# Edits to an antibody Fv against a Maricaulis ferredoxin subunit

The target was the ferredoxin subunit of nitrite reductase or a ring-hydroxylating dioxygenase from Maricaulis.

Target sequence (residues unprefixed): MTGMPVSGLPKAGTVLGHLDDLPDPGARASTWNDGAVILVRRGQTVTAFLNTCPHAQRPLNLPGGKVMLHEGQFIVCPVHGASFAATDGVCVGGPAAGYGLTGVEVEVVGGEVRVV

Starting Fv (heavy chain H:, light chain L:, each numbered sequentially): VH: EVQLVESGGGLVQPGGSLRLSCAASGFTDSDPLENWVRQAPGKGLEWVGEIDSESSGYTTHYAESVKGRFTISRDDSKNSLYLQMNSLKTEDTAVYYCARPDYDEDDNGEIYLKDFPWGQGTTVTVSS VL: DIVMTQTPLSLSVTPGQPASISCKSSQSLATVPGIDNLNWVLQKPGQSPQRLIYEASNRSSGVPDRFSGSGSGTDFTLKISRVEAEDVGVYYCMQFLDGLTFGQGTKLEIK

Folding the sequences together gives this model.
């Protein structure tokens, strides 16, 4: 079967993970059939973004789904150091200035992180 | 403990070829990006190129001074990084190092840069 | 490419005296607010390079507190408050935001 698929937006209702599987604060990559997202947990809130660095067009995660998250606030691309606010995906530093992550709207229902 | 060990250096004439290897051990994560760096006698450190992880499609980038002559590859099943050097010039004479970040996870699950290890180097001499 | 410019290229220092090395980058090295991808690396005679300072101001494990780093954006400084004989070697500033590039190196000698 193929490796990491190229991400498109997941359909509403897609389950992307469970709250209890995420470090708090913390982030992890999650996959579904056709793509991957970064899930960022802060307490009972999860924000999600497509797992594609806008600078290099490549995954933001380290192997095993690990994600660099500085002080619970900033997602850091481990390849070139582009950094994005965990709240809205706006680039705050590094070579991706002027770009941002593509957000995916999610909600937590009964511990499940689902696409809205 | 992590280790990087370079090998394959030697004496070669201008226009010749040589293949360097870098064996990695002790890393607990898969590496996102691996580098070759060189140091000519009495000179400073110069980046040669990089190769990214499998998830990026093993994308490579090279210093302008070696583009078209050097090729970086990796074999994750052997934890090995390679540098194929073709059309060697006397200015390619240097100690060649491999280097890469070593990431780890703290008690809260946050990933951080633990270290940036270097190998001991392997010497390439390009001379008539 | 990010160009790193280091000054001075050579220092000859009496033991116990301070030393200061400057590094300027052609582009900002800022990553997250308050954090810059600027590293100081020491290569002692006959050895591989070793990391001394990371994120502009943090000492690596085992590095004496007489070493300090400062600066942000494009301008950075390494200071040694009192140079000792074991500090001899070549100091490089290094970044890995875009490729892996180095300053020209500053050779520190004891006079």
């Amino acid at each position: 079967m193929t490796g990491m698929p190229v991400s498109g937006l997941p359909k509403a209702g897609t389950v992307l993970g469970h709250l209890d599987d995420l470090p708090d604060p913390g982030a992890r990559a999650s996959t579904w059939n056709d793509g991957a997202v970064i899930l960022v947990r802060r307490g009972q809130t999860v924000t999600a973004f497509l797992n594609t660095c806008p600078h290099a067009q490549r995954p933001l995660n380290l192997p095993g789904g690990k994600v660099m998250l500085h002080e619970g606030q900033f997602i850091v691309c481990p390849v070139h150091g582009a950094s994005f606010a965990a709240t809205d995906g706006v680039c705050v530093g590094g070579p991706a200035a002027g770009y941002g992550l593509t957000g995916v709207e999610v909600e937590v229902v009964g511990g499940e992180v689902r696409v809205v | 403990e992590v280790q990087l060990v370079e090998s394959g250096g030697g004496l070669v004439q201008p226009g010749g070829s040589l293949r360097l290897s870098c064996a990695a051990s002790g890393f607990t994560d898969s590496d996102p990006l691996e580098n070759w760096v060189r140091q000519a006698p009495g000179k400073g450190l110069e980046w040669v190129g990089e190769i990214d992880s499998e998830s990026s499609g093993y994308t490579t980038h090279y210093a302008e001074s070696v583009k078209g002559r050097f090729t970086i590859s990796r074999d994750d099943s052997k934890n090995s990084l390679y540098l194929q050097m073709n059309s060697l010039k006397t200015e390619d004479t240097a100690v060649y190092y491999c280097a890469r970040p070593d990431y780890d996870e703290d008690d809260n699950g946050e990933i951080y840069l633990k270290d940036f290890p270097w190998g001991q180097g392997t010497t390439v001499t390009v001379s008539s | 490419d990010i160009v790193m410019t280091q000054t001075p290229l050579s220092l000859s220092v009496t033991p116990g005296q301070p030393a200061s090395i400057s590094c300027k980058s052609s582009q900002s090295l800022a990553t997250v607010p308050g954090i810059d991808n600027l590293n100081w690396v020491l290569q002692k005679p006959g050895q591989s390079p070793q990391r001394l300072i990371y994120e502009a101001s943090n000492r690596s494990s085992g590095v004496p507190d007489r070493f300090s780093g400062s600066g942000s954006g494009t301008d950075f400084t390494l200071k040694i408050s009192r140079v000792e004989a074991e500090d001899v070697g070549v100091y490089y500033c290094m970044q890995f935001l875009d490729g892996l590039t180095f300053g020209q190196g500053t050779k520190l000698e004891i006079k």

All structures and binding outcomes were predicted computationally, and none was measured.

## Step 1. H:S56D/H:E110M/L:L97V

The predicted outcome for H:S56D/H:E110M/L:L97V, relative to the starting design, was a loss of binding. Originally, L:L97 rested on G81, while H:S56 grazed R58 and H:E110 skirted L69–G72. The variant could not be placed reliably, leaving the cause unresolved.

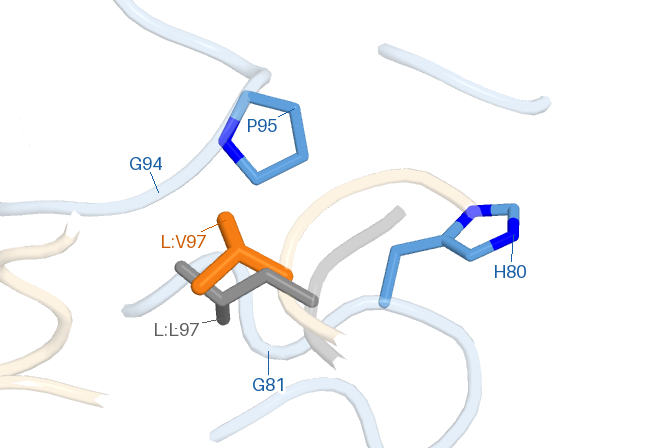
L:L97V near H80, G81, G94 and P95, with the old side chain gray, the new one orange and target residues blue. Here and below, any dashes link polar atoms that lie close in one sampled model; some don't hold up in repeat predictions, and the text doesn't count them.

## Step 2. H:D29Y/L:L97S

With H:D29Y/L:L97S, affinity was predicted to increase. In CDR-H1, H:D29 had no stable contact, whereas tyrosine lay against P63 and K66, whose hydrocarbon portions plausibly suited an aromatic ring. In CDR-L3, serine gave up the G81 packing and only brushed H80 and P95, and L:T31 lost its hydrogen bond to S83. Both edits were carried forward.

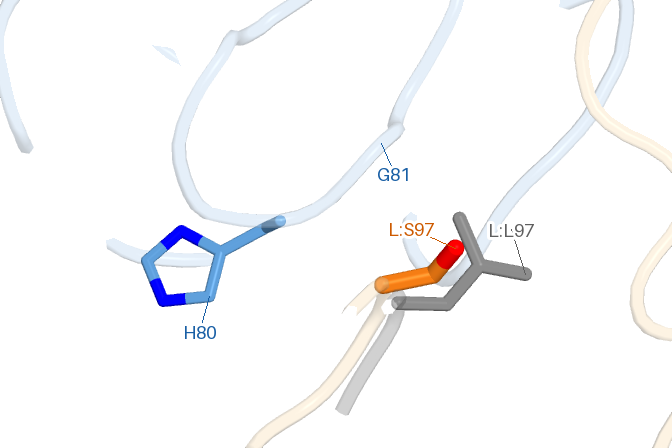
L:L97S near target H80 and G81.

## Step 3. H:S56I/L:P33S

The H:S56I/L:P33S variant was predicted to associate far less readily than the best design so far. Isoleucine lacked the hydroxyl available to H:S56, which had hydrogen-bonded to R58, and serine replaced a proline resting on F74. Either change may have mattered, but no dependable complex emerged.

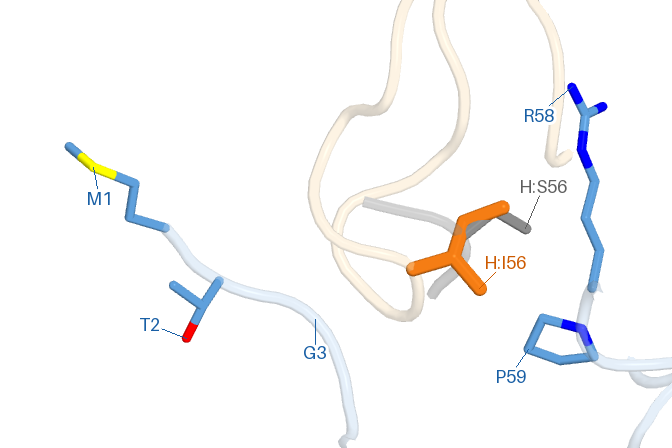
H:S56I near target R58 and P59.

## Step 4. H:I111V/L:V32F/L:F96S

H:I111V/L:V32F/L:F96S gave a large predicted affinity loss. H:I111 had contacted L62, K66 and M68, L:V32 had fitted against H70 and F74, and L:F96 had scarcely reached V79. Phenylalanine may have crowded the L:V32 site, although the variant's placement was too uncertain to tell.

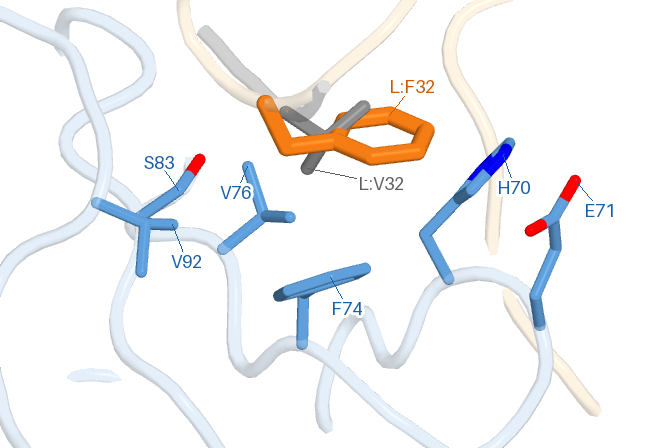
L:V32F near target H70, F74 and V76.

## Step 5. H:Y103A/H:E110L/L:S97D

The binder bearing H:Y103A/H:E110L/L:S97D was predicted to engage far less tightly, and lacked a reliable pose. Alanine removed a CDR-H3 side chain that had covered L62, M68 and P78 and hydrogen-bonded to the P78 backbone. H:E110 had bonded to the E71 backbone, and L:S97D added charge near H80 and P95. Their separate costs were unknown.

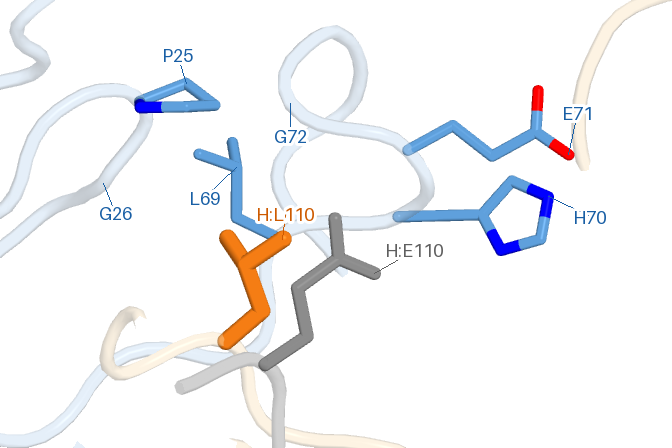
H:E110L near target L69, H70 and E71.

## Step 6. H:Y29D/H:S55M/H:Y103M

Given H:Y29D/H:S55M/H:Y103M, the variant was expected to roughly equal the best design so far. H:D29 merely grazed P63, and H:M103 retained only the M68 contact. New packing by H:M55 against P59 and N61, and by H:L33 against H80, may have compensated. The edits were not retained.

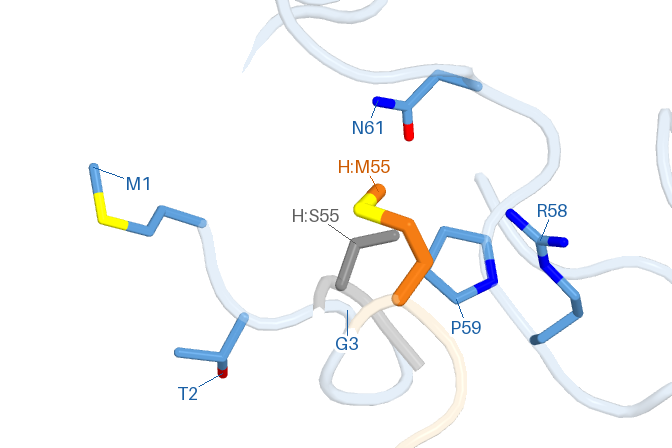
H:S55M near target R58, P59 and N61.

## Step 7. H:D52L/H:E54L

The computed outcome for H:D52L/H:E54L in CDR-H2 was a binding loss. H:L52 still touched R58 but could not form aspartate's salt bridge, and H:L54 lost a marginal contact with T2. The H:S53 bond to R58 and H:D31 packing against P63 also disappeared. Gains elsewhere, including hydrogen bonds to H80 and S83, did not compensate, suggesting that R58 preferred polar, oppositely charged partners.

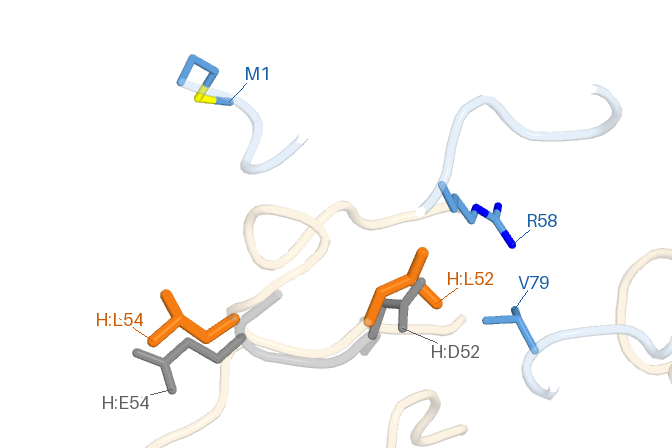
H:D52L/H:E54L near target R58 and V79.

## Step 8. H:I111V/L:S97L

With H:I111V/L:S97L, affinity was predicted to stay about level. The shorter H:V111 kept L62 and M68 but lost K66. The restored L:L97 lay against G81, G94 and P95, and L:T31 gained a backbone bond to G93. These changes may have offset one another, and neither edit was kept.

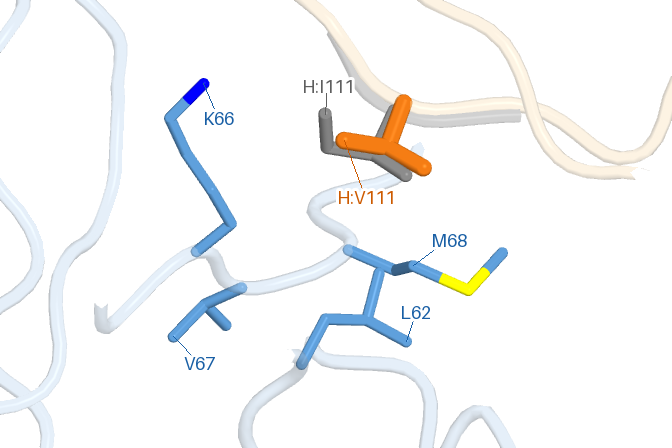
H:I111V near target L62, K66, V67 and M68.

## Step 9. H:S56L/H:L113Y/L:P33L

The H:S56L/H:L113Y/L:P33L variant was modelled as associating far less readily, with no trustworthy bound arrangement. As in step 3, the edits replaced a hydrogen-bond partner of R58 and the proline against F74, suggesting that at least one mattered. Enlarging H:L113, previously just within reach of M68, could also have contributed.

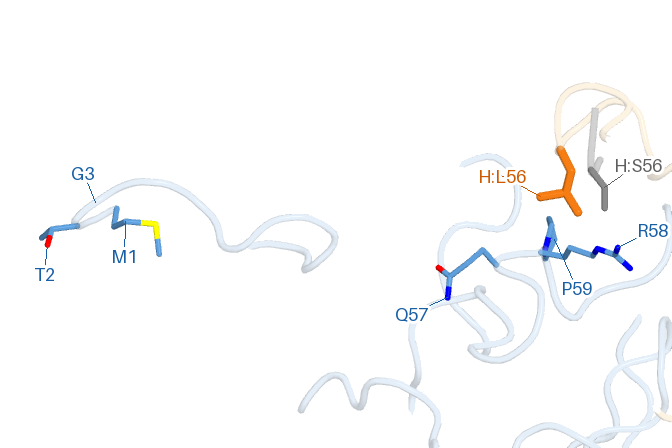
H:S56L near target Q57, R58 and P59.

## Step 10. H:E110N/H:I111V/L:A30L

H:E110N/H:I111V/L:A30L gave a predicted affinity gain. Whereas H:E110 had bonded to the E71 backbone, H:N110 hydrogen-bonded to the backbones of P25 and A27 and nestled against G26 and L69. An amide can donate hydrogen bonds, unlike a carboxylate, which probably suited this stretch of backbone.

H:V111 kept isoleucine's partners and added packing and backbone pairing with V67, while H:N108 bonded to P25 and R28. L:L30 preserved alanine's backbone bond to G94, and L:T31 regained S83. All three edits were carried forward.

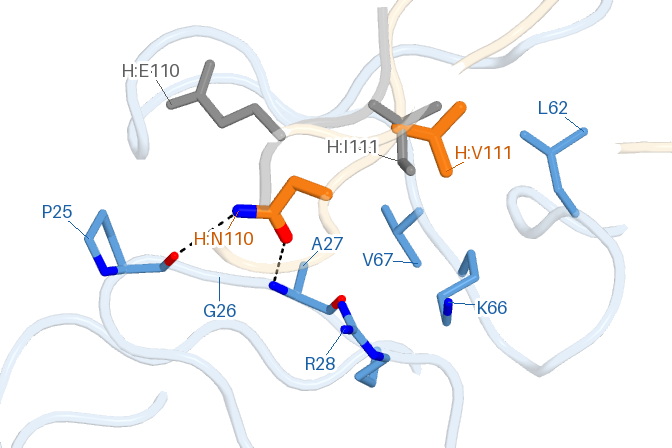
H:E110N/H:I111V near target P25, A27, L62 and V67.

## Step 11. H:V111Y/L:T31N

The binder bearing H:V111Y/L:T31N was predicted to engage far less tightly than the best design so far. H:Y111 kept the V67 backbone bond but no longer packed against V67 or M68, and L:N31 held S83 but lost G93. H:Y29 also left L62 and P63, and the H:E105 salt bridge to K66 broke, possibly because the bulky ring displaced neighbouring loops.

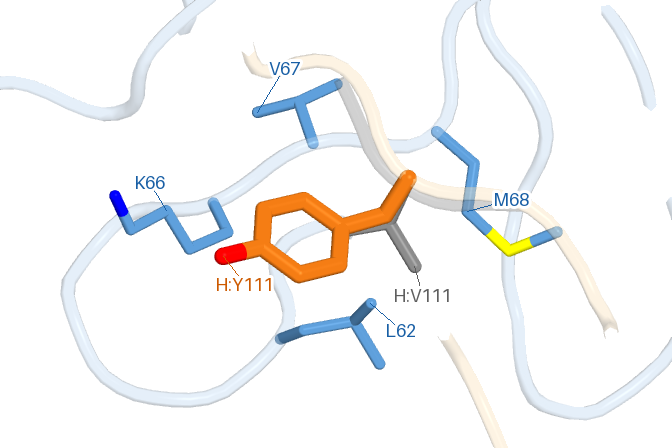
H:V111Y near target L62, K66, V67 and M68.

## Step 12. H:N110E/L:S97L

Given H:N110E/L:S97L, the variant was expected to fall short of the best design so far. H:E110 only grazed P25, and the hydrogen bonds from H:N108 to P25 and R28 and from H:V111 to V67 vanished. L:L97 recovered G81, G94 and P95 without making up the deficit. Together with step 8, this suggested that asparagine helped to seat the surrounding loop.

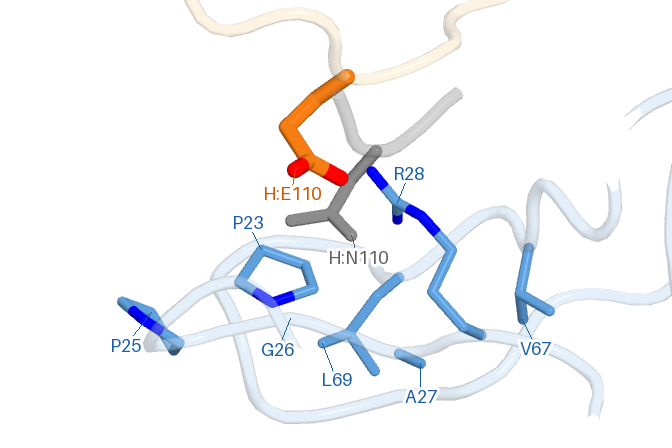
H:N110E near target P25, G26, A27 and R28.

## Step 13. L:P33R/L:I35N

The predicted outcome for L:P33R/L:I35N was a large binding loss. Arginine lay against H70 instead of proline's partner F74, and L:N35 lost isoleucine's light contact with H70. L:L30, H:Y29 and H:Y103 also released G94, P63 and P78, respectively. Replacing nonpolar residues, including a rigid proline, may have unsettled CDR-L1 and shifted the Fv.

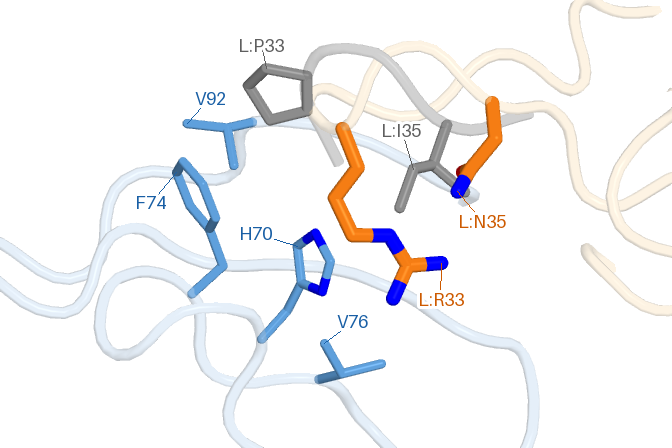
L:P33R/L:I35N near target H70 and F74.

## Step 14. H:E50L/H:G57S

With H:E50L/H:G57S, affinity was predicted to remain about the same. These CDR-H2 positions lost only glancing contacts with H80 and T2, respectively. However, H:Y29 also lost P63, and H:Y103 lost packing against L62 and P78, so the contacts did not fully explain the parity. Neither edit was retained.

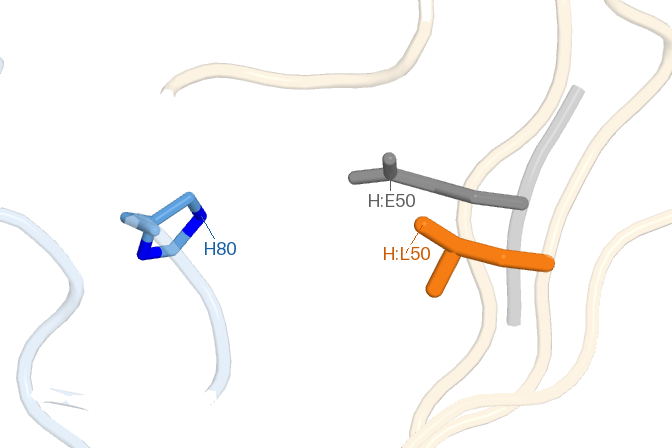
H:E50L near target H80.

## Step 15. H:N110L/L:V32F

The H:N110L/L:V32F variant was predicted to associate far less readily, and its placement was unresolved. Leucine lacked the amide that appeared to anchor H:N110 to P25 and A27. As in step 4, phenylalanine may also have been too large beside H70 and F74.

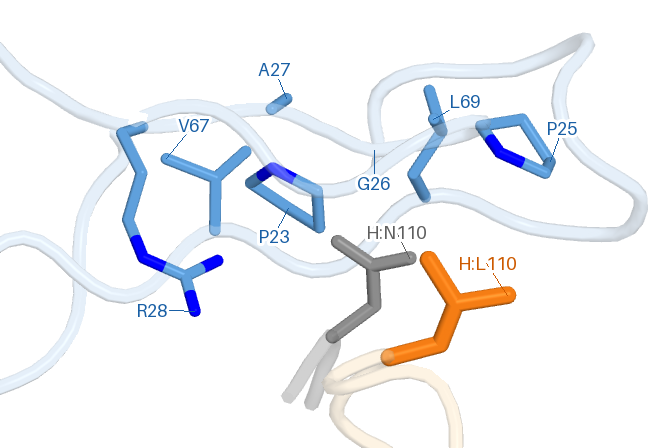
H:N110L near target P25, G26, A27 and L69.

## Step 16. H:E105T/L:T31V/L:I35P

H:E105T/L:T31V/L:I35P gave a large predicted affinity loss and no reliable complex. H:T105 lacked the charge that had paired with K66. L:T31 had bonded to S83 and G93 through its backbone, so valine there, or proline replacing L:I35 near H70, may have acted by altering the loop's shape.

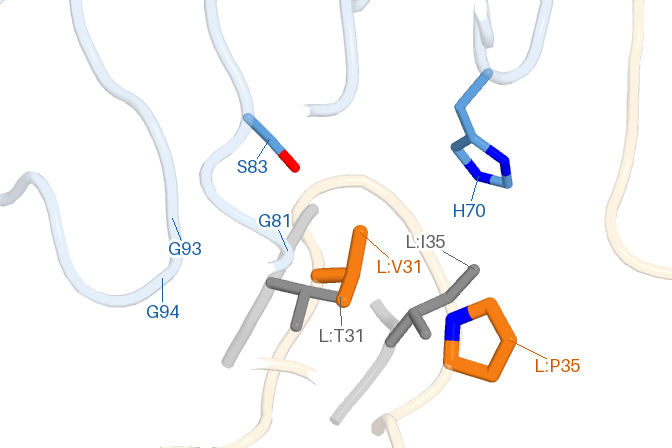
L:T31V/L:I35P near target H70, S83 and G93.

## Step 17. H:S53W/H:Y103F

The binder bearing H:S53W/H:Y103F was predicted to engage more tightly than the best design so far. H:W53 exchanged serine's hydrogen bond to R58 for packing against L62 and P63. H:F103 lost the bond to the P78 backbone but still covered L62, M68 and P78, while L:D98 lost contact with P95. Greater nonpolar burial may have outweighed these losses, although neither edit was tested alone. Both were kept.

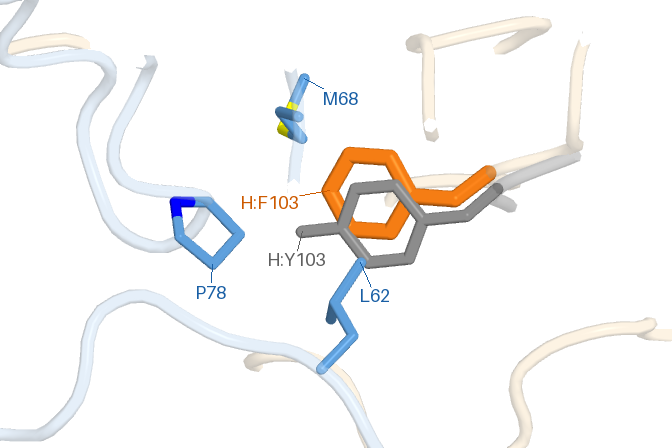
H:Y103F near target L62, M68 and P78.

## Final design and target preferences

The best design overall came from step 17 and carried H:D29Y/H:S53W/H:Y103F/H:E110N/H:I111V/L:A30L/L:L97S. Its interface was confidently modelled, and its predicted binding far exceeded that of the starting design.

Final sequence: VH: EVQLVESGGGLVQPGGSLRLSCAASGFTYSDPLENWVRQAPGKGLEWVGEIDWESSGYTTHYAESVKGRFTISRDDSKNSLYLQMNSLKTEDTAVYYCARPDFDEDDNGNVYLKDFPWGQGTTVTVSS VL: DIVMTQTPLSLSVTPGQPASISCKSSQSLLTVPGIDNLNWVLQKPGQSPQRLIYEASNRSSGVPDRFSGSGSGTDFTLKISRVEAEDVGVYYCMQFSDGLTFGQGTKLEIK

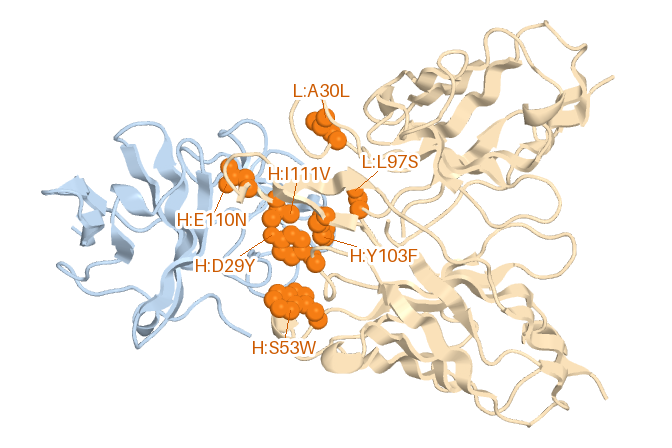
The final complex, with the target pale blue, the binder pale orange and side chains that differ from the start as orange spheres.

Because edits came in groups, preferences at single positions remained inferences. The predictions favored aromatic residues around the target's L62, P63, M68 and P78, supplied by H:Y29, H:W53 and H:F103, although step 6 suggested that other packing could substitute. They also favored a neutral amide at H:N110 facing the P25–A27 backbone, a compact aliphatic side chain at H:V111 beside V67, and acidic residues at H:D52 and H:E105 opposite R58 and K66.

In the light chain, they favored a CDR-L1 that kept the L:L30 and L:T31 backbones bonded to G94, G93 and S83, with the small, nonpolar L:V32 and L:P33 against F74. Leucine showed no clear advantage over L:S97.

Changes to avoid, judging by the combinations predicted to weaken binding, included aromatic bulk at L:V32 or H:V111, glutamate or leucine at H:N110, alanine at H:F103, neutralizing H:D52 or H:E105, and replacing H:S56, L:T31, L:P33 or L:I35.